Client: How does a small helical binder cover an exposed patch of greasy side chains while accommodating the charges around it?

Consultant: That is the problem at this site on the molluscan Replication protein A 14 kDa subunit. All structures and binding outcomes here are computed predictions, with nothing measured.

Client: The target sequence is: MSDFSKPRVNGKMLPSFKGRTVCLLGNAKDVDSNGTAFTLSTGDGQDVKVIMQEPLGEYVSGLTEVHGNVDAQNNINCQSYIAFPKEISDTFDLGLYNDAVELTSRFSEFYKVGVTDQ

The starting binder, with three helices, is: SLSKREKELLKELKERVDKLNELFKSKGKKSSLLAARIMRNQFKELRDYAGEELKKEIDKIIKEIPQ

Structure prediction before any mutation:
């Protein structure tokens, strides 16, 4: 059984997480006309395509947390998401968040708990 | 005693908490509370498998994360 939390990643880390379910936080934009995909702009400056399993019933913009599986093209097949209110979205420091995400790579020997797959 | 790597980790954790507390003063409380919740969970993951001495130091830093 996998552990209780999905790894928090940024855009540059996605190639290393192919086939895994991850948590990706960024600013949502460019929802397509059918609501089947949108772009998530992450704190490391990457634009990541998020593919919806069912068309969006609402417009998505601003700070959004996506949980989904990384596909072979480094897109995210979305399993769930949380869109945050504008006041949080306008003030959230994605750079500080990204620094925290990259800490796991720099100190990976301290984060090896429950790691059983690639 | 703590290893050199463990001291480096603690320094990095402390710096991030200090930056978060500065942002708490200058940016809205709600966005800082979200970042605080995320940071607390990340530090707890480190703490849960740390040796006793490192765990105690991480716990001190966690207490500094704004509530």
């Amino acid at each position: 059984m996998s552990d209780f939390s999905k790894p928090r990643v940024n855009g540059k880390m996605l190639p290393s997480f192919k086939g895994r379910t991850v948590c990706l936080l960024g600013n949502a934009k460019d929802v397509d006309s059918n609501g089947t995909a949108f772009t998530l702009s992450t704190g490391d400056g990457q634009d990541v395509k998020v593919i919806m399993q069912e068309p969006l019933g609402e417009y998505v913009s601003g700070l959004t947390e996506v949980h989904g599986n990384v596909d072979a093209q480094n897109n995210i097949n979305c399993q769930s998401y949380i869109a945050f209110p504008k006041e949080i979205s306008d003030t959230f420091d994605l750079g500080l968040y990204n620094d925290a995400v990259e800490l796991t790579s720099r100190f990976s020997e301290f984060y090896k708990v429950g790691v059983t797959d690639q | 005693s703590l290893s050199k790597r463990e001291k480096e980790l603690l320094k990095e954790l402390k710096e991030r908490v200090d930056k978060l507390n500065e942002l708490f003063k200058s940016k809205g409380k709600k966005s800082s509370l979200l970042a605080a919740r995320i940071m607390r969970n990340q530090f707890k993951e480190l703490r849960d498998y740390a040796g006793e001495e490192l765990k105690k130091e991480i716990d001190k830093i966690i207490k500094e994360i704004p509530q």

What about valine in place of Leu46, which rests on target Phe110 and Tyr111 from the binder's second helix?

Consultant: That edit is expected to hurt, so the starting design stays. No reliable pose emerges; perhaps the shorter valine cannot reach those rings.

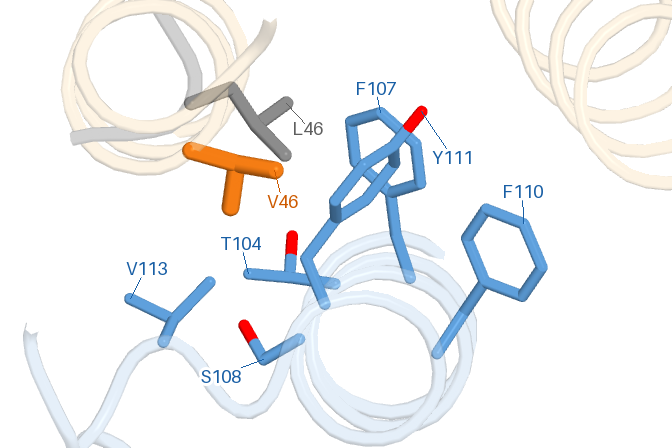
Valine (orange) in place of binder Leu46 (gray), with target residues including Phe110 and Tyr111 in blue. Each close-up shows one of several predicted models, with close polar atoms joined by dashes; the text follows the consensus of the predictions, so the two can differ.

Client: And histidine in place of Tyr49, a second-helix residue with no lasting target contact?

Consultant: Predicted binding is about the same, and the edit is set aside. Histidine meets target Tyr111 and Val113, apparently to little benefit.

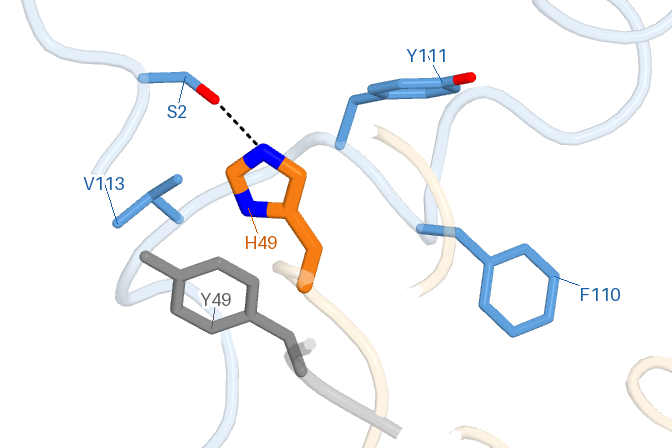
Histidine in place of Tyr49, near target Tyr111 and Val113.

Client: Suppose that histidine comes with methionine in place of Leu13 and alanine in place of Arg16. On the first helix, Leu13 touches target Leu103; Arg16 touches target Leu103 and Asp99, hydrogen-bonding to the latter's backbone.

Consultant: This variant is predicted to bind better and becomes the best design so far, carrying all three edits forward. Met13 keeps target Leu103, Ala16 grazes target Leu96, and His49 meets target Val113. Removing Arg16 may relieve repulsion from nearby target Arg106, though this round does not isolate that effect.

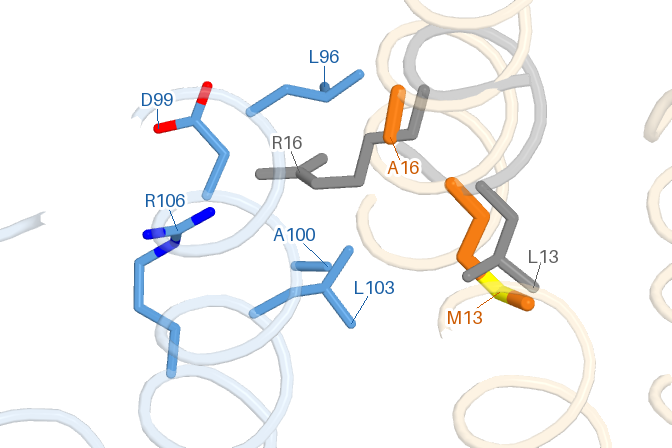
Alanine in place of Arg16 and methionine in place of Leu13, near target Asp99, Leu103 and Arg106.

Client: What of phenylalanine in place of Leu20, which lies against target Leu96 from the first helix?

Consultant: It is predicted to be damaging. The ring reaches target Leu96 and Ala100, but the pose shifts and binder Arg5 loses target Arg106, Phe107 and Glu109. The added bulk may displace the helix.

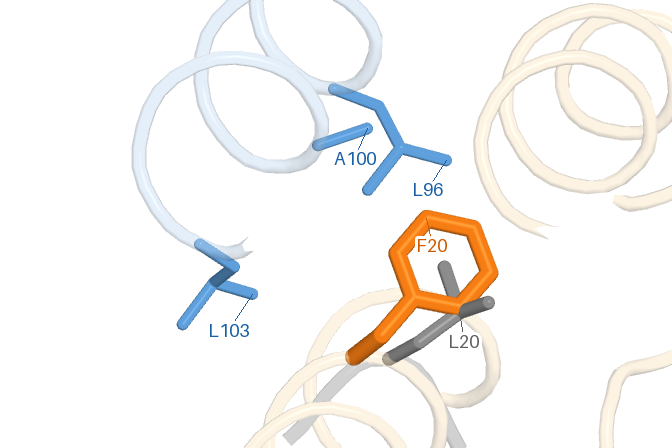
Phenylalanine in place of Leu20, near target Leu96 and Ala100, with the old binder laid onto the new pose.

Client: Now take tyrosine in place of Met13, isoleucine in place of Leu20 and methionine in place of Leu46. The originals touch target Leu103, Leu96 and the Phe110–Tyr111 pair, respectively.

Consultant: Together they are expected to hurt greatly. With no dependable pose, contacts cannot show which edit is responsible.

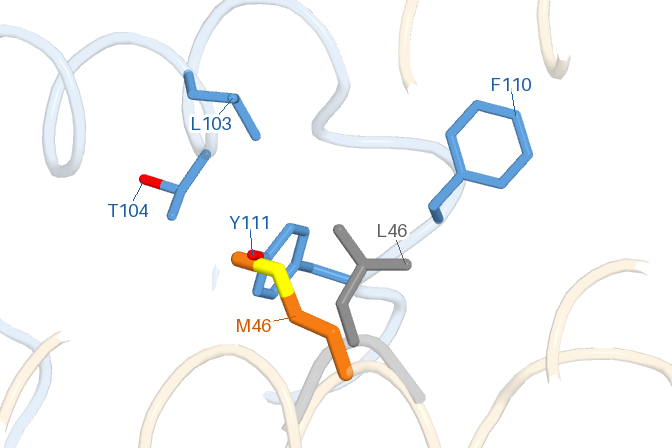
Methionine in place of Leu46, laid onto the earlier pose near target Phe110 and Tyr111.

Client: How about tyrosine in place of Phe24, on the first helix without a steady target partner?

Consultant: The variant is predicted to bind worse. Tyrosine finds no partner either, while binder Arg5 loses its hydrogen bond and salt bridge. The hydroxyl may act indirectly by disturbing the binder's own packing.

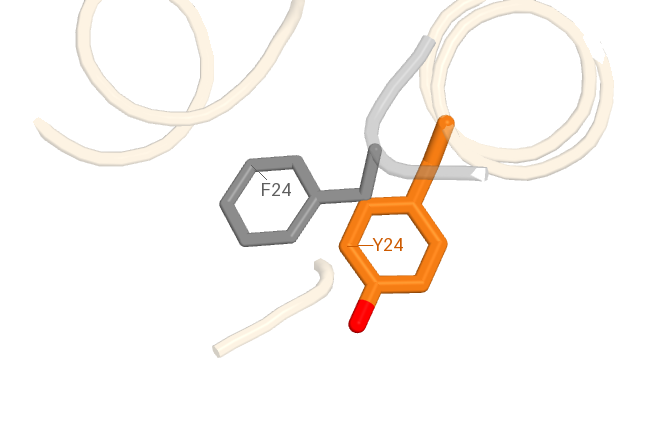
Tyrosine in place of Phe24, with no target residue close enough to draw.

Client: Consider leucine in place of Ser31, glutamate in place of Ile38 and tryptophan in place of Leu46. Along the second helix, Ser31 touches target Thr91; Ile38, target Arg8, Phe92 and Tyr97; and Leu46, target Phe110 and Tyr111.

Consultant: The combination is predicted to be severely damaging, and no trustworthy pose remains. Burying a charge or crowding the aromatic rings could each be responsible.

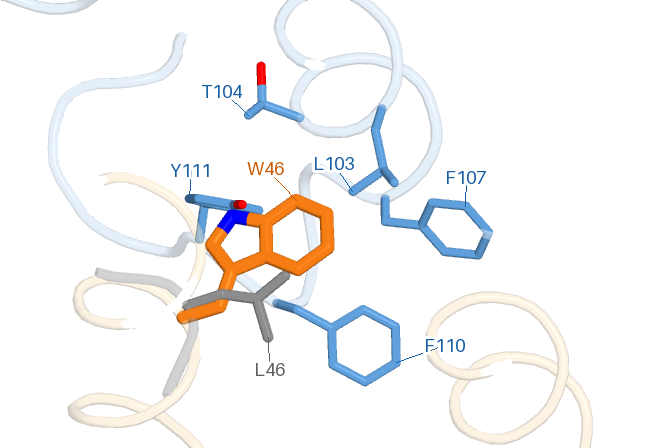
Tryptophan in place of Leu46, laid onto the earlier pose near target Phe107, Phe110 and Tyr111.

Client: What about proline in place of Leu9, methionine in place of Leu34 and isoleucine in place of His49? Leu9 meets target Leu103, Phe107 and Phe110; Leu34, target Phe84, Ile88 and Phe92; and His49, target Val113.

Consultant: This design is predicted to bind far worse, and its placement is uncertain. Proline lacks the backbone hydrogen a helix needs and may disrupt the first helix, but the second-helix edits could contribute.

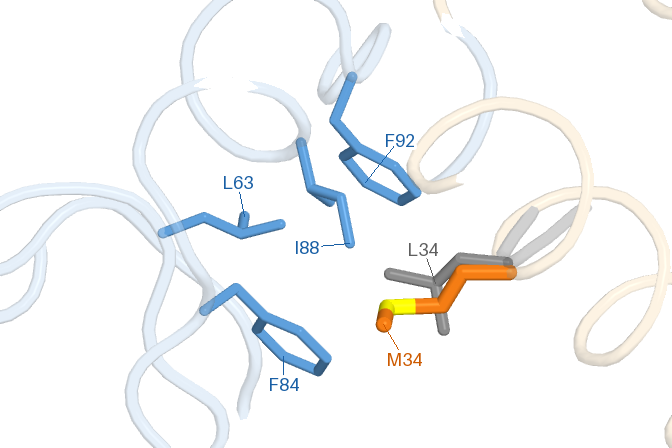
Methionine in place of Leu34, laid onto the earlier pose near target Phe84, Ile88 and Phe92.

Client: And leucine in place of Ala35, which touches target Phe92 from the second helix?

Consultant: That is expected to help greatly, and the variant becomes the best design so far. Leucine spans target Phe92, Leu96 and Tyr97, probably filling a hydrophobic hollow that alanine leaves open. Binder Ser31 also gains a hydrogen bond to the backbone of target Thr91, although binder Gln42 and Glu45 lose hydrogen bonds.

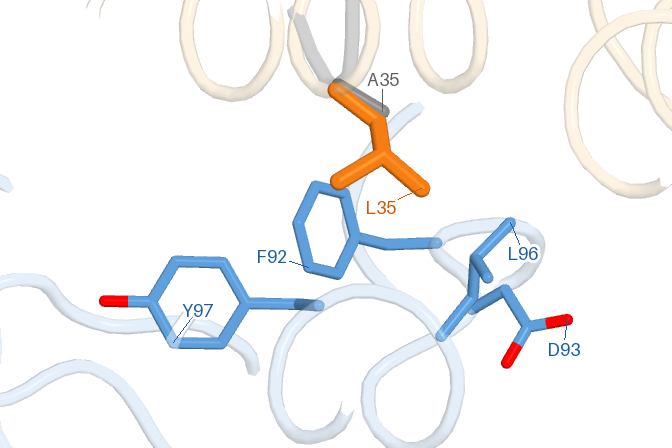
Leucine in place of Ala35, near target Phe92, Leu96 and Tyr97.

Client: What does threonine in place of Ser26 do? That first-helix serine has no regular target contact.

Consultant: The edit is predicted to be neutral and is not kept. Threonine also stays off the target, which probably explains it.

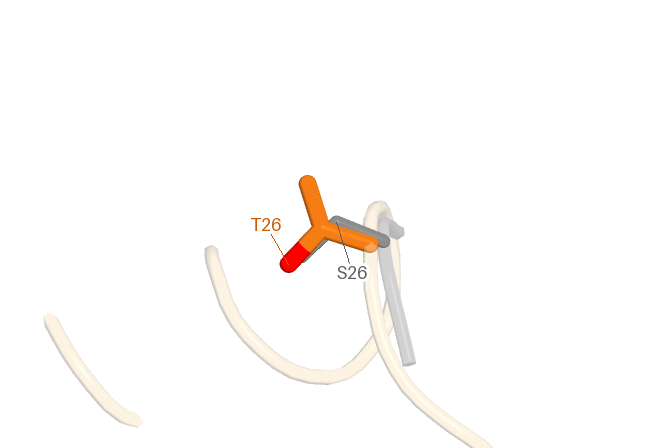
Threonine in place of Ser26, with no target residue close enough to draw.

Client: Suppose that threonine accompanies valine in place of Leu20, which now only brushes target Leu96, and valine in place of Leu54, which meets target Tyr111 from the third helix.

Consultant: The set is predicted to be tolerated, with no gain to carry forward. Val20 contacts target Leu96, and Val54 target Phe107 and Tyr111, so smaller hydrophobic residues seem sufficient.

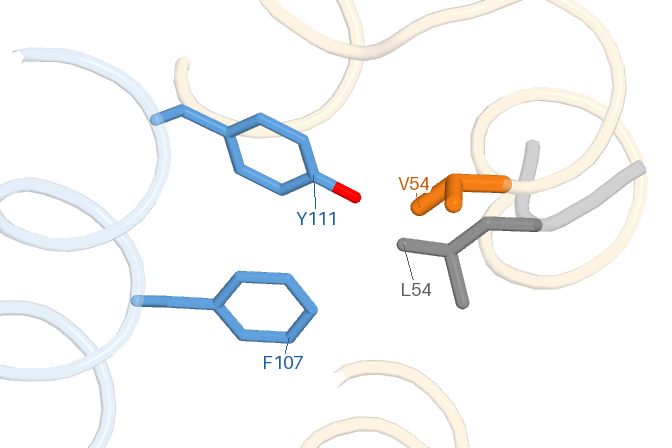
Valine in place of Leu54, near target Phe107 and Tyr111.

Client: With Leu35 present, how does phenylalanine in place of Leu20 fare at that glancing contact with target Leu96?

Consultant: Again it is expected to hurt. The ring settles against target Leu96, but binder Met39 loses that residue and binder Ser31 loses its bond to the target backbone. Room here seems limited.

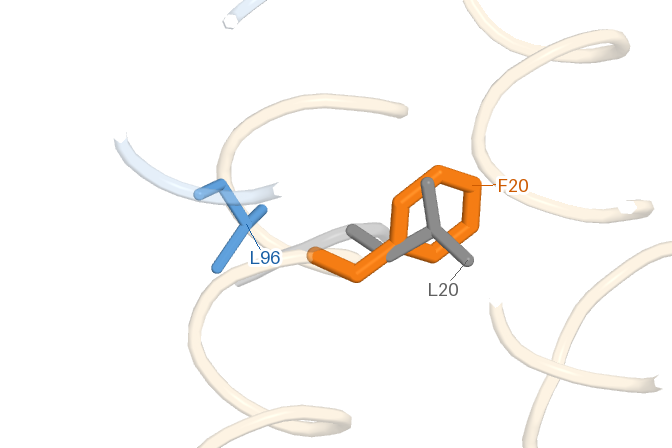
Phenylalanine in place of Leu20, beside target Leu96.

Client: What about phenylalanine in place of each of Leu9, Glu12 and Leu34? Leu9 touches target Leu103 and Phe107, Glu12 touches target Leu103 and pairs with target Arg106, and Leu34 meets target Phe84 and Phe92.

Consultant: The result is predicted to bind worse. The rings keep those neighbours and Phe9 adds target Phe110, but the salt bridge disappears. That loss may matter, though the edits cannot be separated.

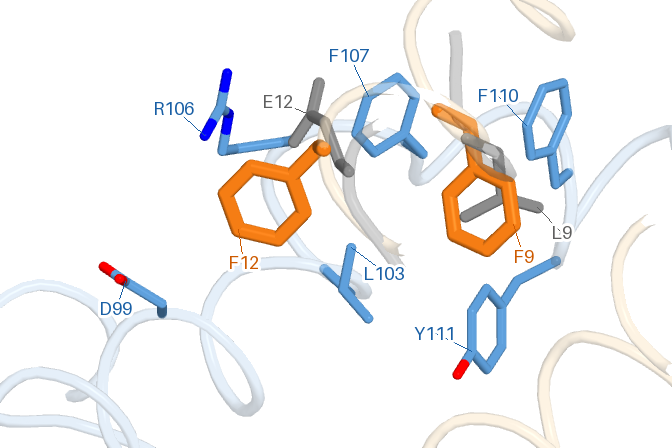
Phenylalanine in place of Leu9 and of Glu12, near target Leu103, Arg106 and Phe107.

Client: Take leucine in place of Met13, aspartate in place of Ile38 and asparagine in place of Leu46. Met13 touches target Leu103; Ile38, target Arg8 and Tyr97; and Leu46, now target Thr104, Phe107 and Ser108.

Consultant: These edits are expected to hurt badly. No convincing pose appears, plausibly because polar groups are costly to bury where hydrophobic ones sit.

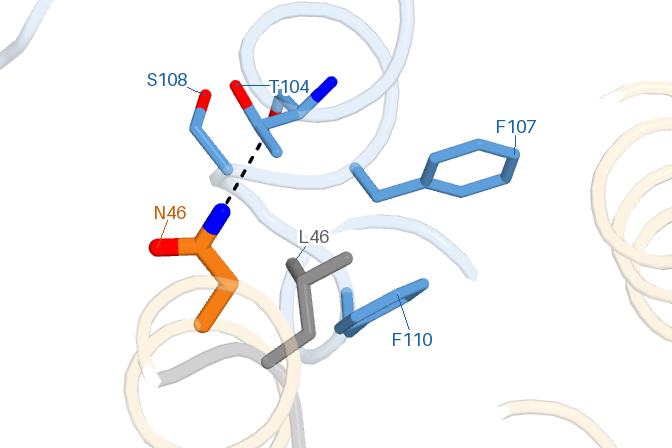
Asparagine in place of Leu46, near target Thr104, Phe107 and Ser108.

Client: And tryptophan in place of Arg5, proline in place of Ser31 and alanine in place of Gln42? Arg5 lies along target Phe107 and Phe110, Ser31 hydrogen-bonds to target Thr91 beside Ile88 and Phe92, and Gln42 touches target Arg8.

Consultant: This round's variant is predicted to bind far worse. Trp5 keeps only target Phe110, Pro31 touches target Thr91 without hydrogen bonds, and Ala42 skims target Thr104. Losing serine's bonds is one possible cause among several.

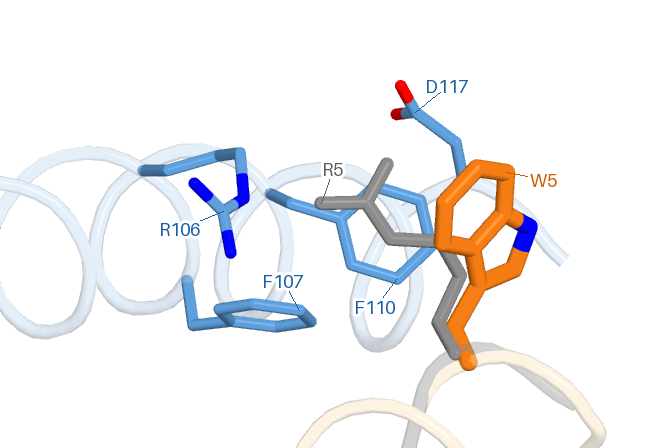
Tryptophan in place of Arg5, near target Phe107 and Phe110.

Client: What about valine in place of Leu20 alone, at the light contact with target Leu96?

Consultant: It is predicted to be tolerated, leaving the best design so far unchanged. Valine engages target Leu96 as binder Met39 lets go, perhaps an even trade.

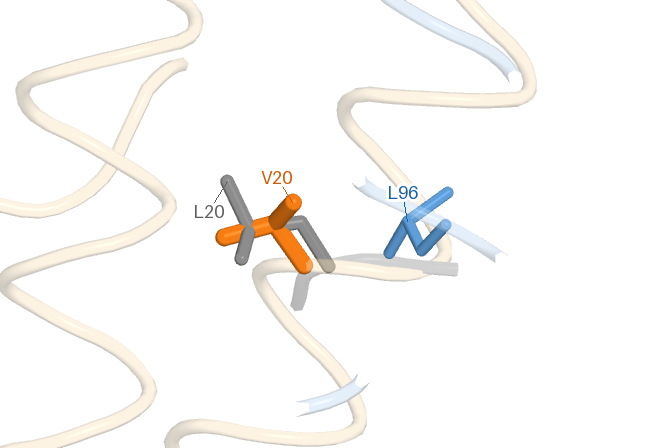
Valine in place of Leu20, beside target Leu96.

Client: Consider arginine in place of Lys30, glutamine in place of Ile38 and tryptophan in place of Gln42. Lys30 pairs with target Glu87 and touches target Ile88; the others meet target Arg8, with Ile38 also reaching target Tyr97.

Consultant: The trio is predicted to be damaging. Arg30 keeps lysine's partners, Gln38 hydrogen-bonds to target Arg8 but leaves Tyr97, and Trp42 spreads across target Arg8, Tyr97, Ala100, Val101 and Thr104. Binder Leu9 and Met13 lose target Leu103, so the new contacts may come at the first helix's expense.

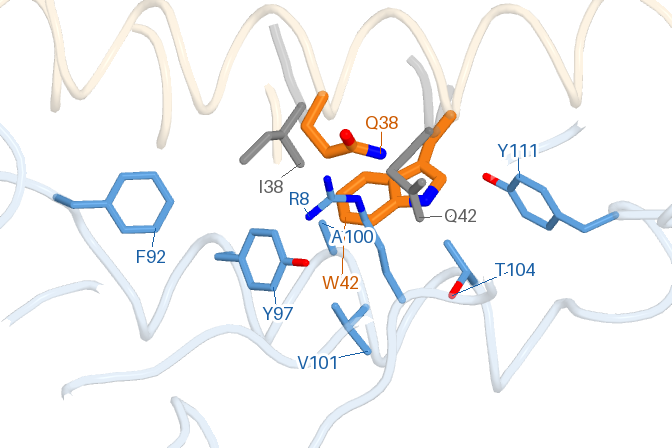
Tryptophan in place of Gln42 and glutamine in place of Ile38, near target Arg8 and Tyr97.

Client: How about phenylalanine in place of Ala16, which scarcely reaches target Leu96?

Consultant: Little change in binding is expected, so alanine stays. The ring covers target Leu96 and Ala100, but binder Leu9 and Met13 lose target Leu103, possibly cancelling the gain.

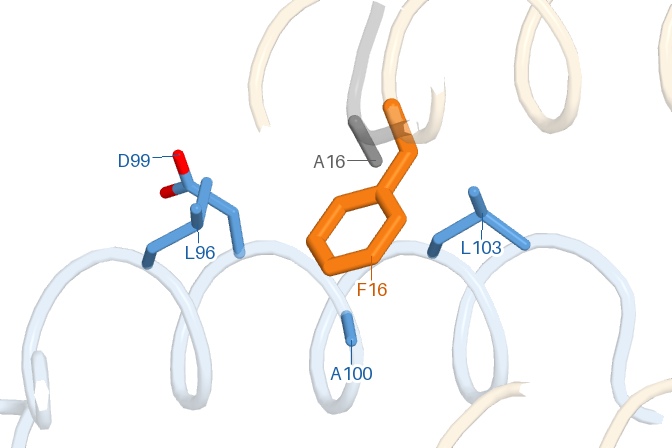
Phenylalanine in place of Ala16, near target Leu96, Ala100 and Leu103.

Client: And threonine in place of Ile38, against target Arg8 and Tyr97?

Consultant: That is expected to hurt. Threonine keeps both neighbours but, being smaller and more polar, probably covers them less well. Binder Leu9 and Met13 also lose target Leu103.

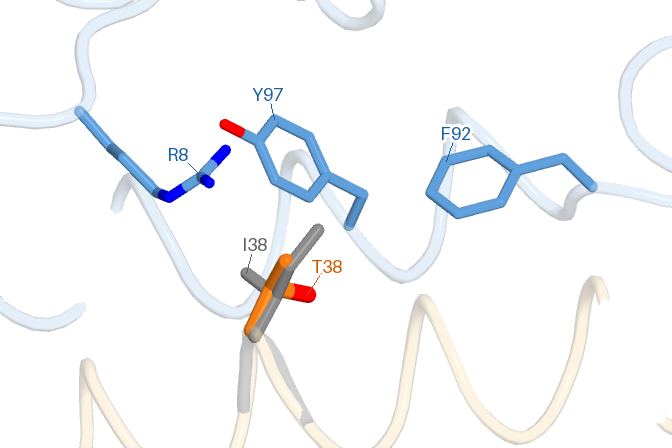
Threonine in place of Ile38, near target Arg8, Phe92 and Tyr97.

Client: Which design is best overall?

Consultant: The one carrying Met13, Ala16, Leu35 and His49, which is predicted to bind far better than the start, with a confidently modelled interface. Its sequence is: SLSKREKELLKEMKEAVDKLNELFKSKGKKSSLLLARIMRNQFKELRDHAGEELKKEIDKIIKEIPQ

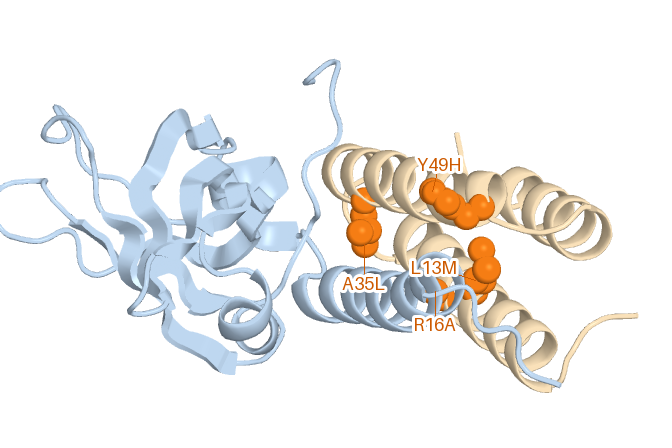
The final complex, with the target pale blue, the binder pale orange and the changed side chains as orange spheres.

Client: So what does this target want from a binder?

Consultant: The predictions favor medium-sized hydrophobic side chains along the first two helices. The clearest case is binder Leu35, against target Phe92, Leu96 and Tyr97. Single edits also support keeping binder Ile38, by target Arg8 and Tyr97, and binder Leu46, by target Phe107. Binder Leu9 and Met13 cover target Leu103, while binder Leu34 covers target Phe84 and Phe92.

Around that core, the modelled interface matches polar partners: binder Glu12 with target Arg106, binder Lys19 with target Asp99, binder Lys30 with target Glu87, and binder Ser31 with target Thr91. No round isolates their individual worth.

Binder position 20 accepts leucine or valine, and position 16 alanine or phenylalanine. The predictions disfavor phenylalanine at 20, tyrosine at 24, threonine at 38 and valine at 46. Less certainly, since the evidence comes from combined edits, they argue against helix prolines, acidic residues at 38 and a positive charge beside target Arg106.